Designing a minibinder for bleomycin resistance protein

Target, bleomycin resistance protein: MIHAAEDPALVPELLVTDTAKSIEFWCGLCGFRINYQRAHEGFAYISRGTAHVMLDQRGVGRDWITAPLERPFGRGINLQVTVPNLEPIIVSLREAGYPLFMAPETKWYRVSDVEEAGVQQFLVADPDGYLVRFQAPIDRRPFTGDVHAT

Starting binder: GIEVINAEYDEEKVRKALKEAVKILKEGKIPLIIVRAPRAERHKFFSEYYYMIFRYLLEHGYESENIQINRNEDGSRTYRIRFKNGKKLIIKVV

Predicted starting complex, target first:
């Protein structure tokens, strides 16, 4: 069994102010699970499908910080997480009174000379400001450029 | 077997339930703690009790390995905790 299927080559590690609050957002509201944790160190490795994230409490262990952290954390990055559908996450966030950063939208983009793929997506910031873009595929449609008359 | 422990949504009551759960774990059984919470508080359980729960369990020899978290259709939440020694604890917040 190759470890690459269980341990992706790229796993973002987020420094967070309170790992328990981050776990509530990522796992309790957004459907991630904890693959393993070291709770006494404020560390959790979480996943949802093939999306893997590490949560590491600031000030407990090593702080590999390139500059002083100010809210919102993670400026300039958004983490795209593909899910089968958005509704369970949206319902969970709404029930908790948790605001979205950007309301759901539909985008179409070309994937070939003859086809476009549609996605639905929304943005939500975690408790420290790390921006998550949840995206779900919806459909494909013909690209109506020079090859499609009807 | 599975042994059920009932608890109210209260720090002292949850701590008492953990003490009972450790006894059940030492007997080689699977404790199921049922925490009865106000509807508005169910989603906050883990963030409010996370450190207390895992510190207590670690202090008694039960280091957590992974946790599966399920939000059920009725709004209850199930936390399935597996320890490094292969033992299990289930917490359900209803």

All structures and binding outcomes here are computed predictions, not measurements.

Round 1. Would you expect the swap Ser64Asn to loosen the binder's hold on the target? Result: Yes, the predicted hold is far looser. Ser64 sits in a binder loop and hydrogen-bonds to Gln37, on a strand of the target. With asparagine there, the model cannot place the binder with confidence. Asparagine can also form hydrogen bonds, but its amide is bulkier and reaches farther than a serine hydroxyl, so it may not fit the same spot. The starting binder remains the best design so far.

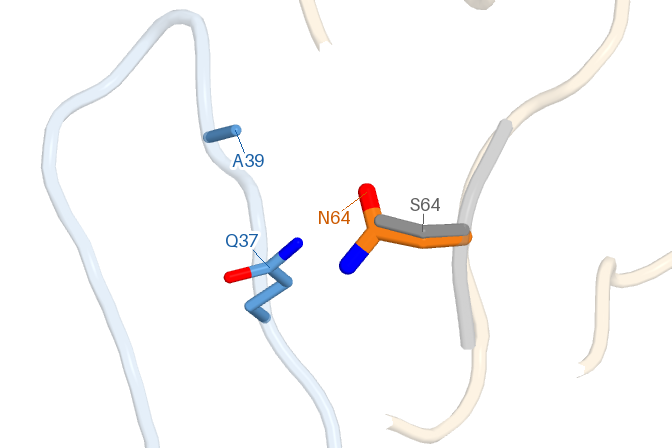
Ser64Asn laid onto the earlier pose near target Gln37 and Ala39, with the old side chain gray, the new one orange and target residues blue. Only one of the repeated predictions is pictured each time, with dashes for its possible hydrogen bonds; the text follows the consensus of the predictions, so the two can differ.

Round 2. Is predicted binding lower or higher after Phe46Asn? Result: Much lower. Phe46, on the binder's second helix, rests against target Ile23 and Ile34, a nonpolar patch formed where a helix meets a strand. The variant has no reliable bound arrangement. A small polar amide is probably a poor substitute for an aromatic ring on this greasy surface. The swap is dropped.

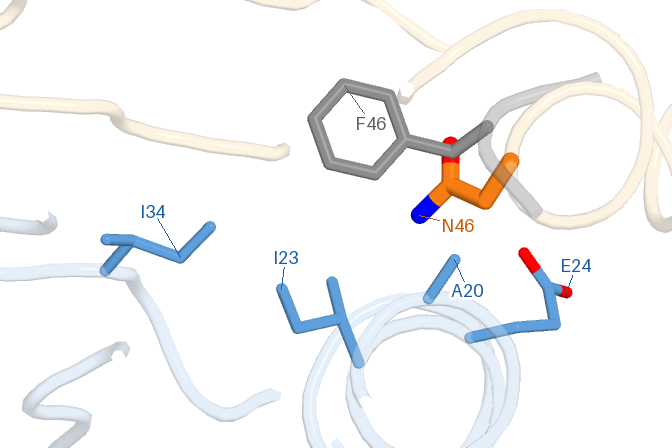
Phe46Asn overlaid on the earlier pose, with target Ala20, Ile23, Glu24 and Ile34.

Round 3. Characterise the predicted binding outcome of Tyr50Glu/Glu63Arg. Result: Severely impaired binding. Tyr50, also on the second helix, lies against target Ala20, Ile23, Gln37 and Ala39 and hydrogen-bonds to Gln37, while the binder's loop residue Glu63 only grazes target His40. After the swaps, no trustworthy complex emerges. Putting a negative charge in place of a ring among mostly nonpolar neighbours is the likelier cause, though the two changes are not tested separately. Neither is kept.

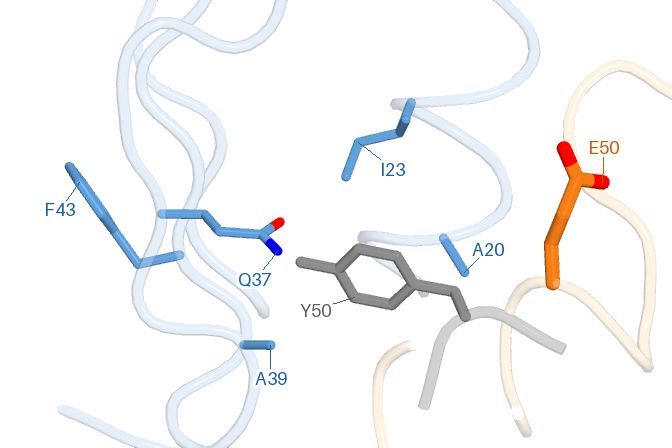
Tyr50Glu superimposed on the earlier pose, among target Ala20, Ile23, Gln37, Ala39 and Phe43.

Round 4. Weaker or stronger: the binder with Phe46Leu/Tyr50Pro? Result: Far weaker in the prediction, with the binder's position left uncertain. Leucine keeps position 46 nonpolar but offers target Ile23 and Ile34 less surface. Proline removes the ring and hydroxyl with which Tyr50 meets the target, and it tends to disrupt a helix. Either swap could contribute, so this round cannot show whether leucine alone would be tolerated. The starting binder stands.

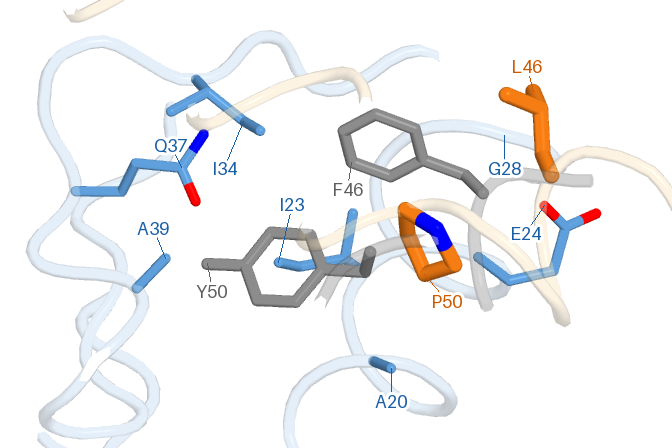
Phe46Leu/Tyr50Pro, with target Ala20, Ile23, Glu24, Gly28, Ile34, Gln37 and Ala39.

Round 5. What is the predicted effect of Ser47His on binding? Result: Negative, and strongly so. Ser47, on the second helix, touches Glu24 on a target helix. With histidine, the model finds no convincing way to dock the binder. The rigid, polar imidazole ring may sit awkwardly between the two helices, but the single serine contact does little to explain so large a loss. The swap is discarded.

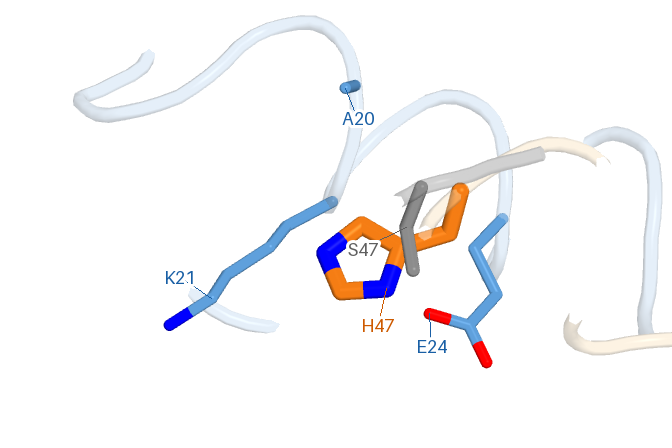
Ser47His beside target Ala20, Lys21 and Glu24.

Round 6. True or false: with Lys84Tyr, the binder is predicted to bind less well than the best design so far. Result: False; it is predicted to bind better. Lys84, in a binder loop, has no lasting contact with the target, whereas tyrosine hydrogen-bonds to the backbone of target Gln37. The binder's third strand also gains contacts: Glu65 settles against target Tyr36, and Asn66 hydrogen-bonds to the backbone of target Asn35. The stiffer aromatic side chain plausibly holds its hydroxyl where it can reinforce this pairing of strands. Lys84Tyr is carried forward.

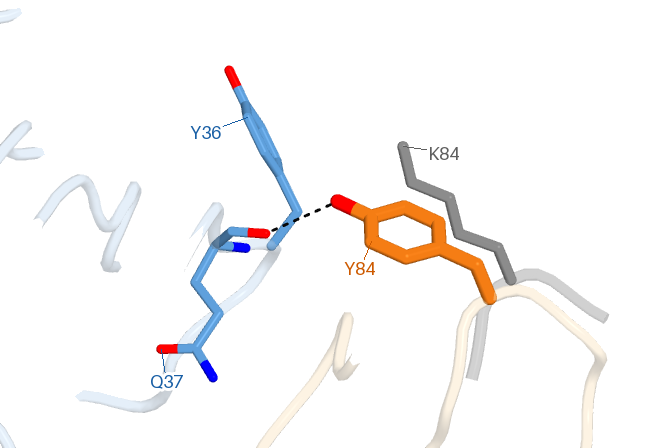
Lys84Tyr next to target Tyr36 and Gln37.

Round 7. Would you expect Phe54Tyr/Ile67Met to loosen the binder's hold? Result: Yes, the computed hold loosens greatly. Phe54, on the second helix, leans on target Ala39. Ile67, on the third strand, pairs with target Ile34 through a backbone hydrogen bond and also nestles against it. Both swaps look conservative, yet the variant cannot be positioned reliably, and this round alone does not say which is responsible. The best design so far still carries only Lys84Tyr.

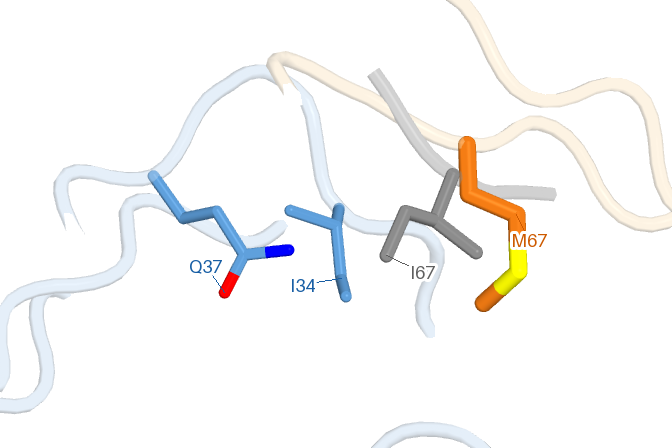
The Ile67Met swap of this pair, with target Ile34 and Gln37.

Round 8. Is predicted binding lower or higher after Phe54Tyr alone? Result: Much lower, again without a dependable complex. This swap is therefore enough to account for the loss in round 7. Tyrosine differs from phenylalanine only by a hydroxyl, which suggests that the site by target Ala39 lacks either room or a hydrogen-bonding partner for that group. Phe54 stays.

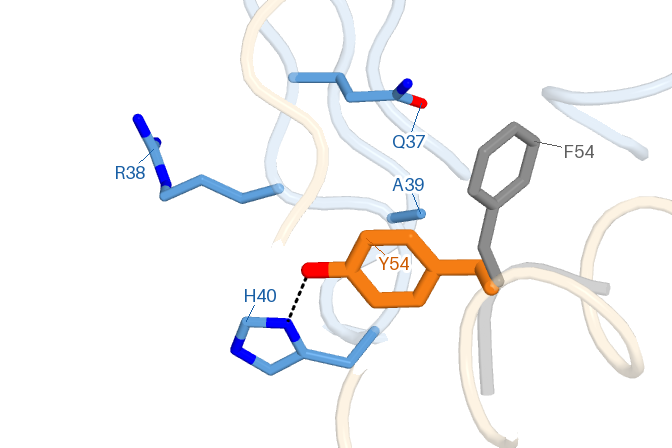
Phe54Tyr alongside target Gln37, Arg38, Ala39 and His40.

Round 9. Characterise the predicted binding outcome of Ser64Asp. Result: Heavily impaired binding. The serine that hydrogen-bonds to target Gln37 gives way to a carboxylate, and the model no longer settles on a binding mode. Neutral asparagine fares similarly in round 1, so charge is unlikely to be the whole reason. Both replacements are larger than serine and lack its hydroxyl, pointing to a need for a compact hydrogen-bonding group. Ser64 is retained.

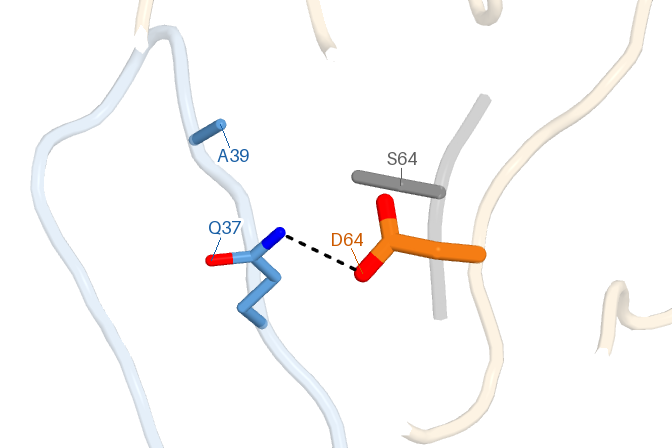
Ser64Asp near target Gln37 and Ala39.

Round 10. Weaker or stronger: the binder with Glu65Asn? Result: Much weaker, by the model's estimate. Glu65, on the third strand, lies along target Tyr36 and forms a backbone hydrogen bond with target Gln37. Asparagine keeps the backbone bond but loses the contact with Tyr36. The binder's Tyr84 also loses its bond to the Gln37 backbone, while its His43 gains a contact with target Leu29. Asparagine may be too short to cover the Tyr36 ring, and it generally suits strands poorly. The swap is not kept.

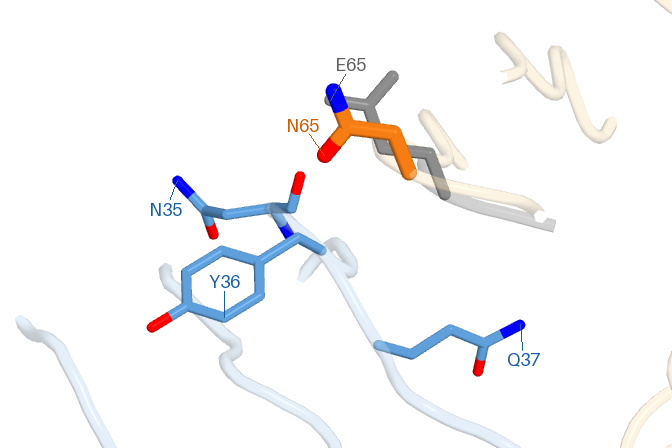
Glu65Asn opposite target Asn35, Tyr36 and Gln37.

Round 11. What is the predicted effect of Ser47Ile on binding? Result: Neutral. In the best design so far, Ser47 touches target Lys21; isoleucine touches both Lys21 and Glu24, probably along the hydrocarbon parts of their side chains. The extra contact brings no clear gain. Since isoleucine is accepted, the trouble with histidine in round 5 may reflect shape or polarity more than bulk. The design keeps Ser47.

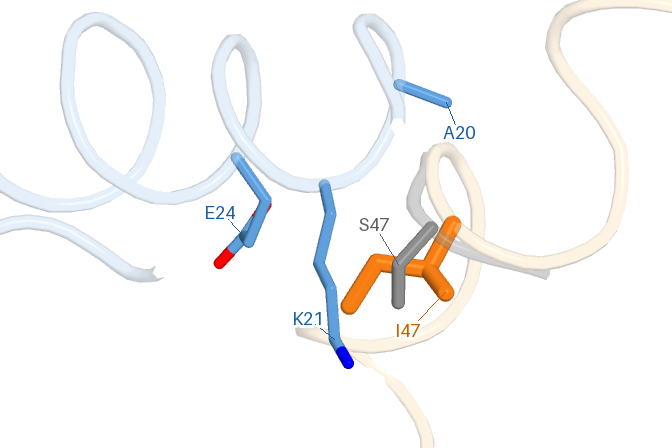
Ser47Ile facing target Ala20, Lys21 and Glu24.

Round 12. True or false: with Tyr51Val/Glu65Gln, the binder is predicted to bind less well than the best design so far. Result: True, and by a wide margin, with no credible placement on the target. Tyr51, on the second helix, hydrogen-bonds to target Asp18 and Gln57 and to the backbone of Thr19 and Ala20, and it rests on Ala20. Valine has neither the reach nor the hydroxyl for that network. Glutamine preserves the length of the binder's Glu65, which lies against target Tyr36, so Tyr51Val is the stronger suspect, although it is not isolated. Both swaps are dropped.

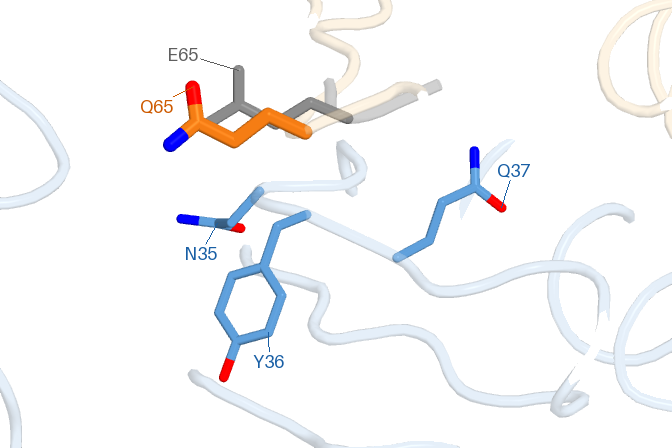
The Glu65Gln swap of this pair, with target Asn35, Tyr36 and Gln37.

Round 13. Would you expect Ile53Met/Ile67Met to loosen the binder's hold? Result: No, the predicted hold tightens. Position 53, on the second helix, makes no persistent target contact as either residue. Met67 keeps the backbone bond and nonpolar contact that isoleucine makes with target Ile34. Elsewhere, the binder's Ile69 gains a contact with target Gly28, its Tyr50 stops resting on target Gln37, and its Asn66 loses the bond to the Asn35 backbone. Flexible methionines may let the helix and strand settle differently, but the contacts give no clear explanation, and neither swap can take the credit alone. Both are carried forward.

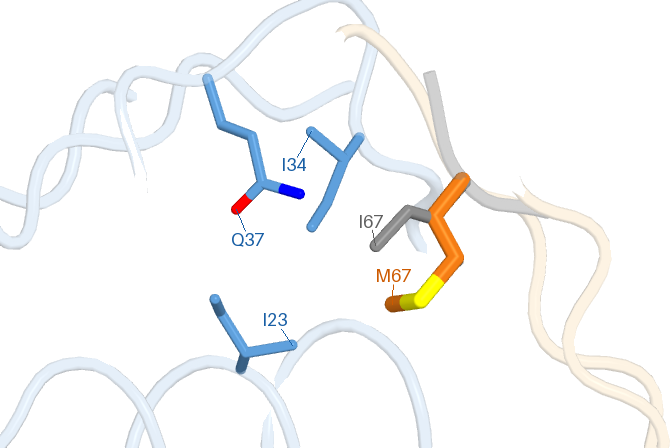
The Ile67Met swap of this pair, with target Ile23, Ile34 and Gln37.

Round 14. Is predicted binding lower or higher after Glu65Lys? Result: Higher. Like glutamate, lysine lies against target Tyr36 and keeps the backbone bond to target Gln37, and the binder's Tyr50 regains its close contact with Gln37. Set beside the asparagine of round 10, this suggests that position 65 benefits from a long side chain able to stretch along the ring. The reversed charge may help too, though no new salt bridge appears. Glu65Lys joins the best design so far.

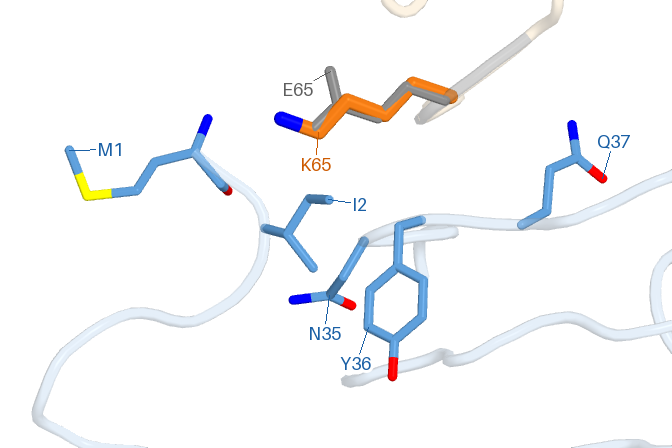
Glu65Lys with target Met1, Ile2, Asn35, Tyr36 and Gln37.

Round 15. Characterise the predicted binding outcome of Asn66Ser. Result: Improved binding. Asn66, on the third strand, sits against target Asn35, whereas serine only brushes Ile34 and Asn35. The binder's Ile69 also loses its contact with target Gly28. These thinner contacts do not explain the gain; serine may simply be more comfortable than asparagine in a paired strand. The swap is kept.

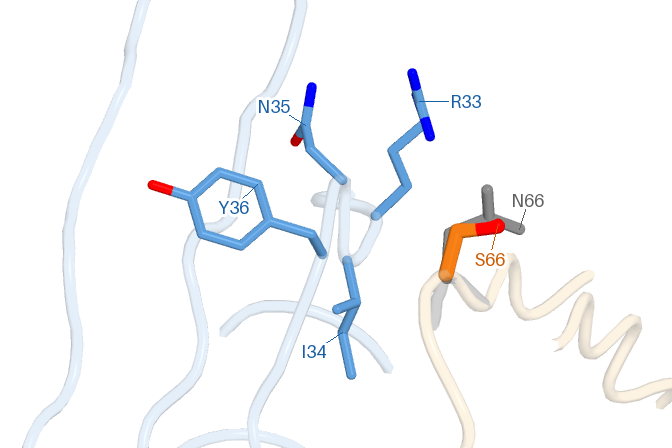
Asn66Ser across from target Arg33, Ile34, Asn35 and Tyr36.

The best design overall comes from round 15. It carries Ile53Met/Glu65Lys/Asn66Ser/Ile67Met/Lys84Tyr and is predicted to bind far better than the starting binder, with a confidently modelled interface.

Final binder: GIEVINAEYDEEKVRKALKEAVKILKEGKIPLIIVRAPRAERHKFFSEYYYMMFRYLLEHGYESKSMQINRNEDGSRTYRIRFYNGKKLIIKVV

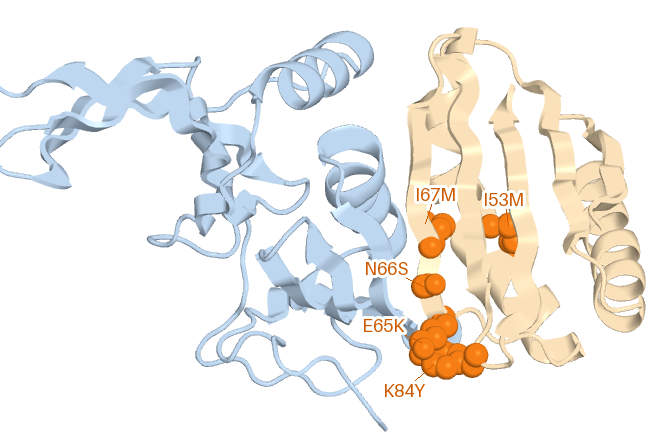
The final complex, with the target pale blue, the binder pale orange and the side chains that differ from the start as orange spheres.

For this target, the predictions favor a binder that presents an aromatic helix face beside a strand that pairs with the target's own. On the helix, they favor Phe46 against target Ile23, Tyr50 across Ala20, Ile23, Gln37 and Ala39, Tyr51 bonding to Asp18, Gln57 and the nearby backbone, and Phe54 on Ala39. The evidence is most direct for the phenylalanines, since the tyrosines are changed only in paired swaps. Binder position 47 accepts serine or isoleucine.

Along the strand and nearby loops, the predictions favor a small hydroxyl at binder position 64 for target Gln37, a long side chain at 65 for Tyr36 (lysine does best of those tried), serine over asparagine at 66, and a nonpolar residue at 67 for Ile34. Methionine at 67 is favored together with Met53, and Tyr84 adds a bond to the Gln37 backbone. The final model also has salt bridges from binder Arg71 and Arg77 to target Glu95 and Glu24, respectively, and contacts from binder Leu58 and Ile69 to target His40 and Cys27, none of them tested by a swap. The predictions argue against asparagine at binder positions 46, 64 or 65, aspartate at 64, histidine at 47, an added hydroxyl at 54 and, less directly, giving up either tyrosine on the helix face.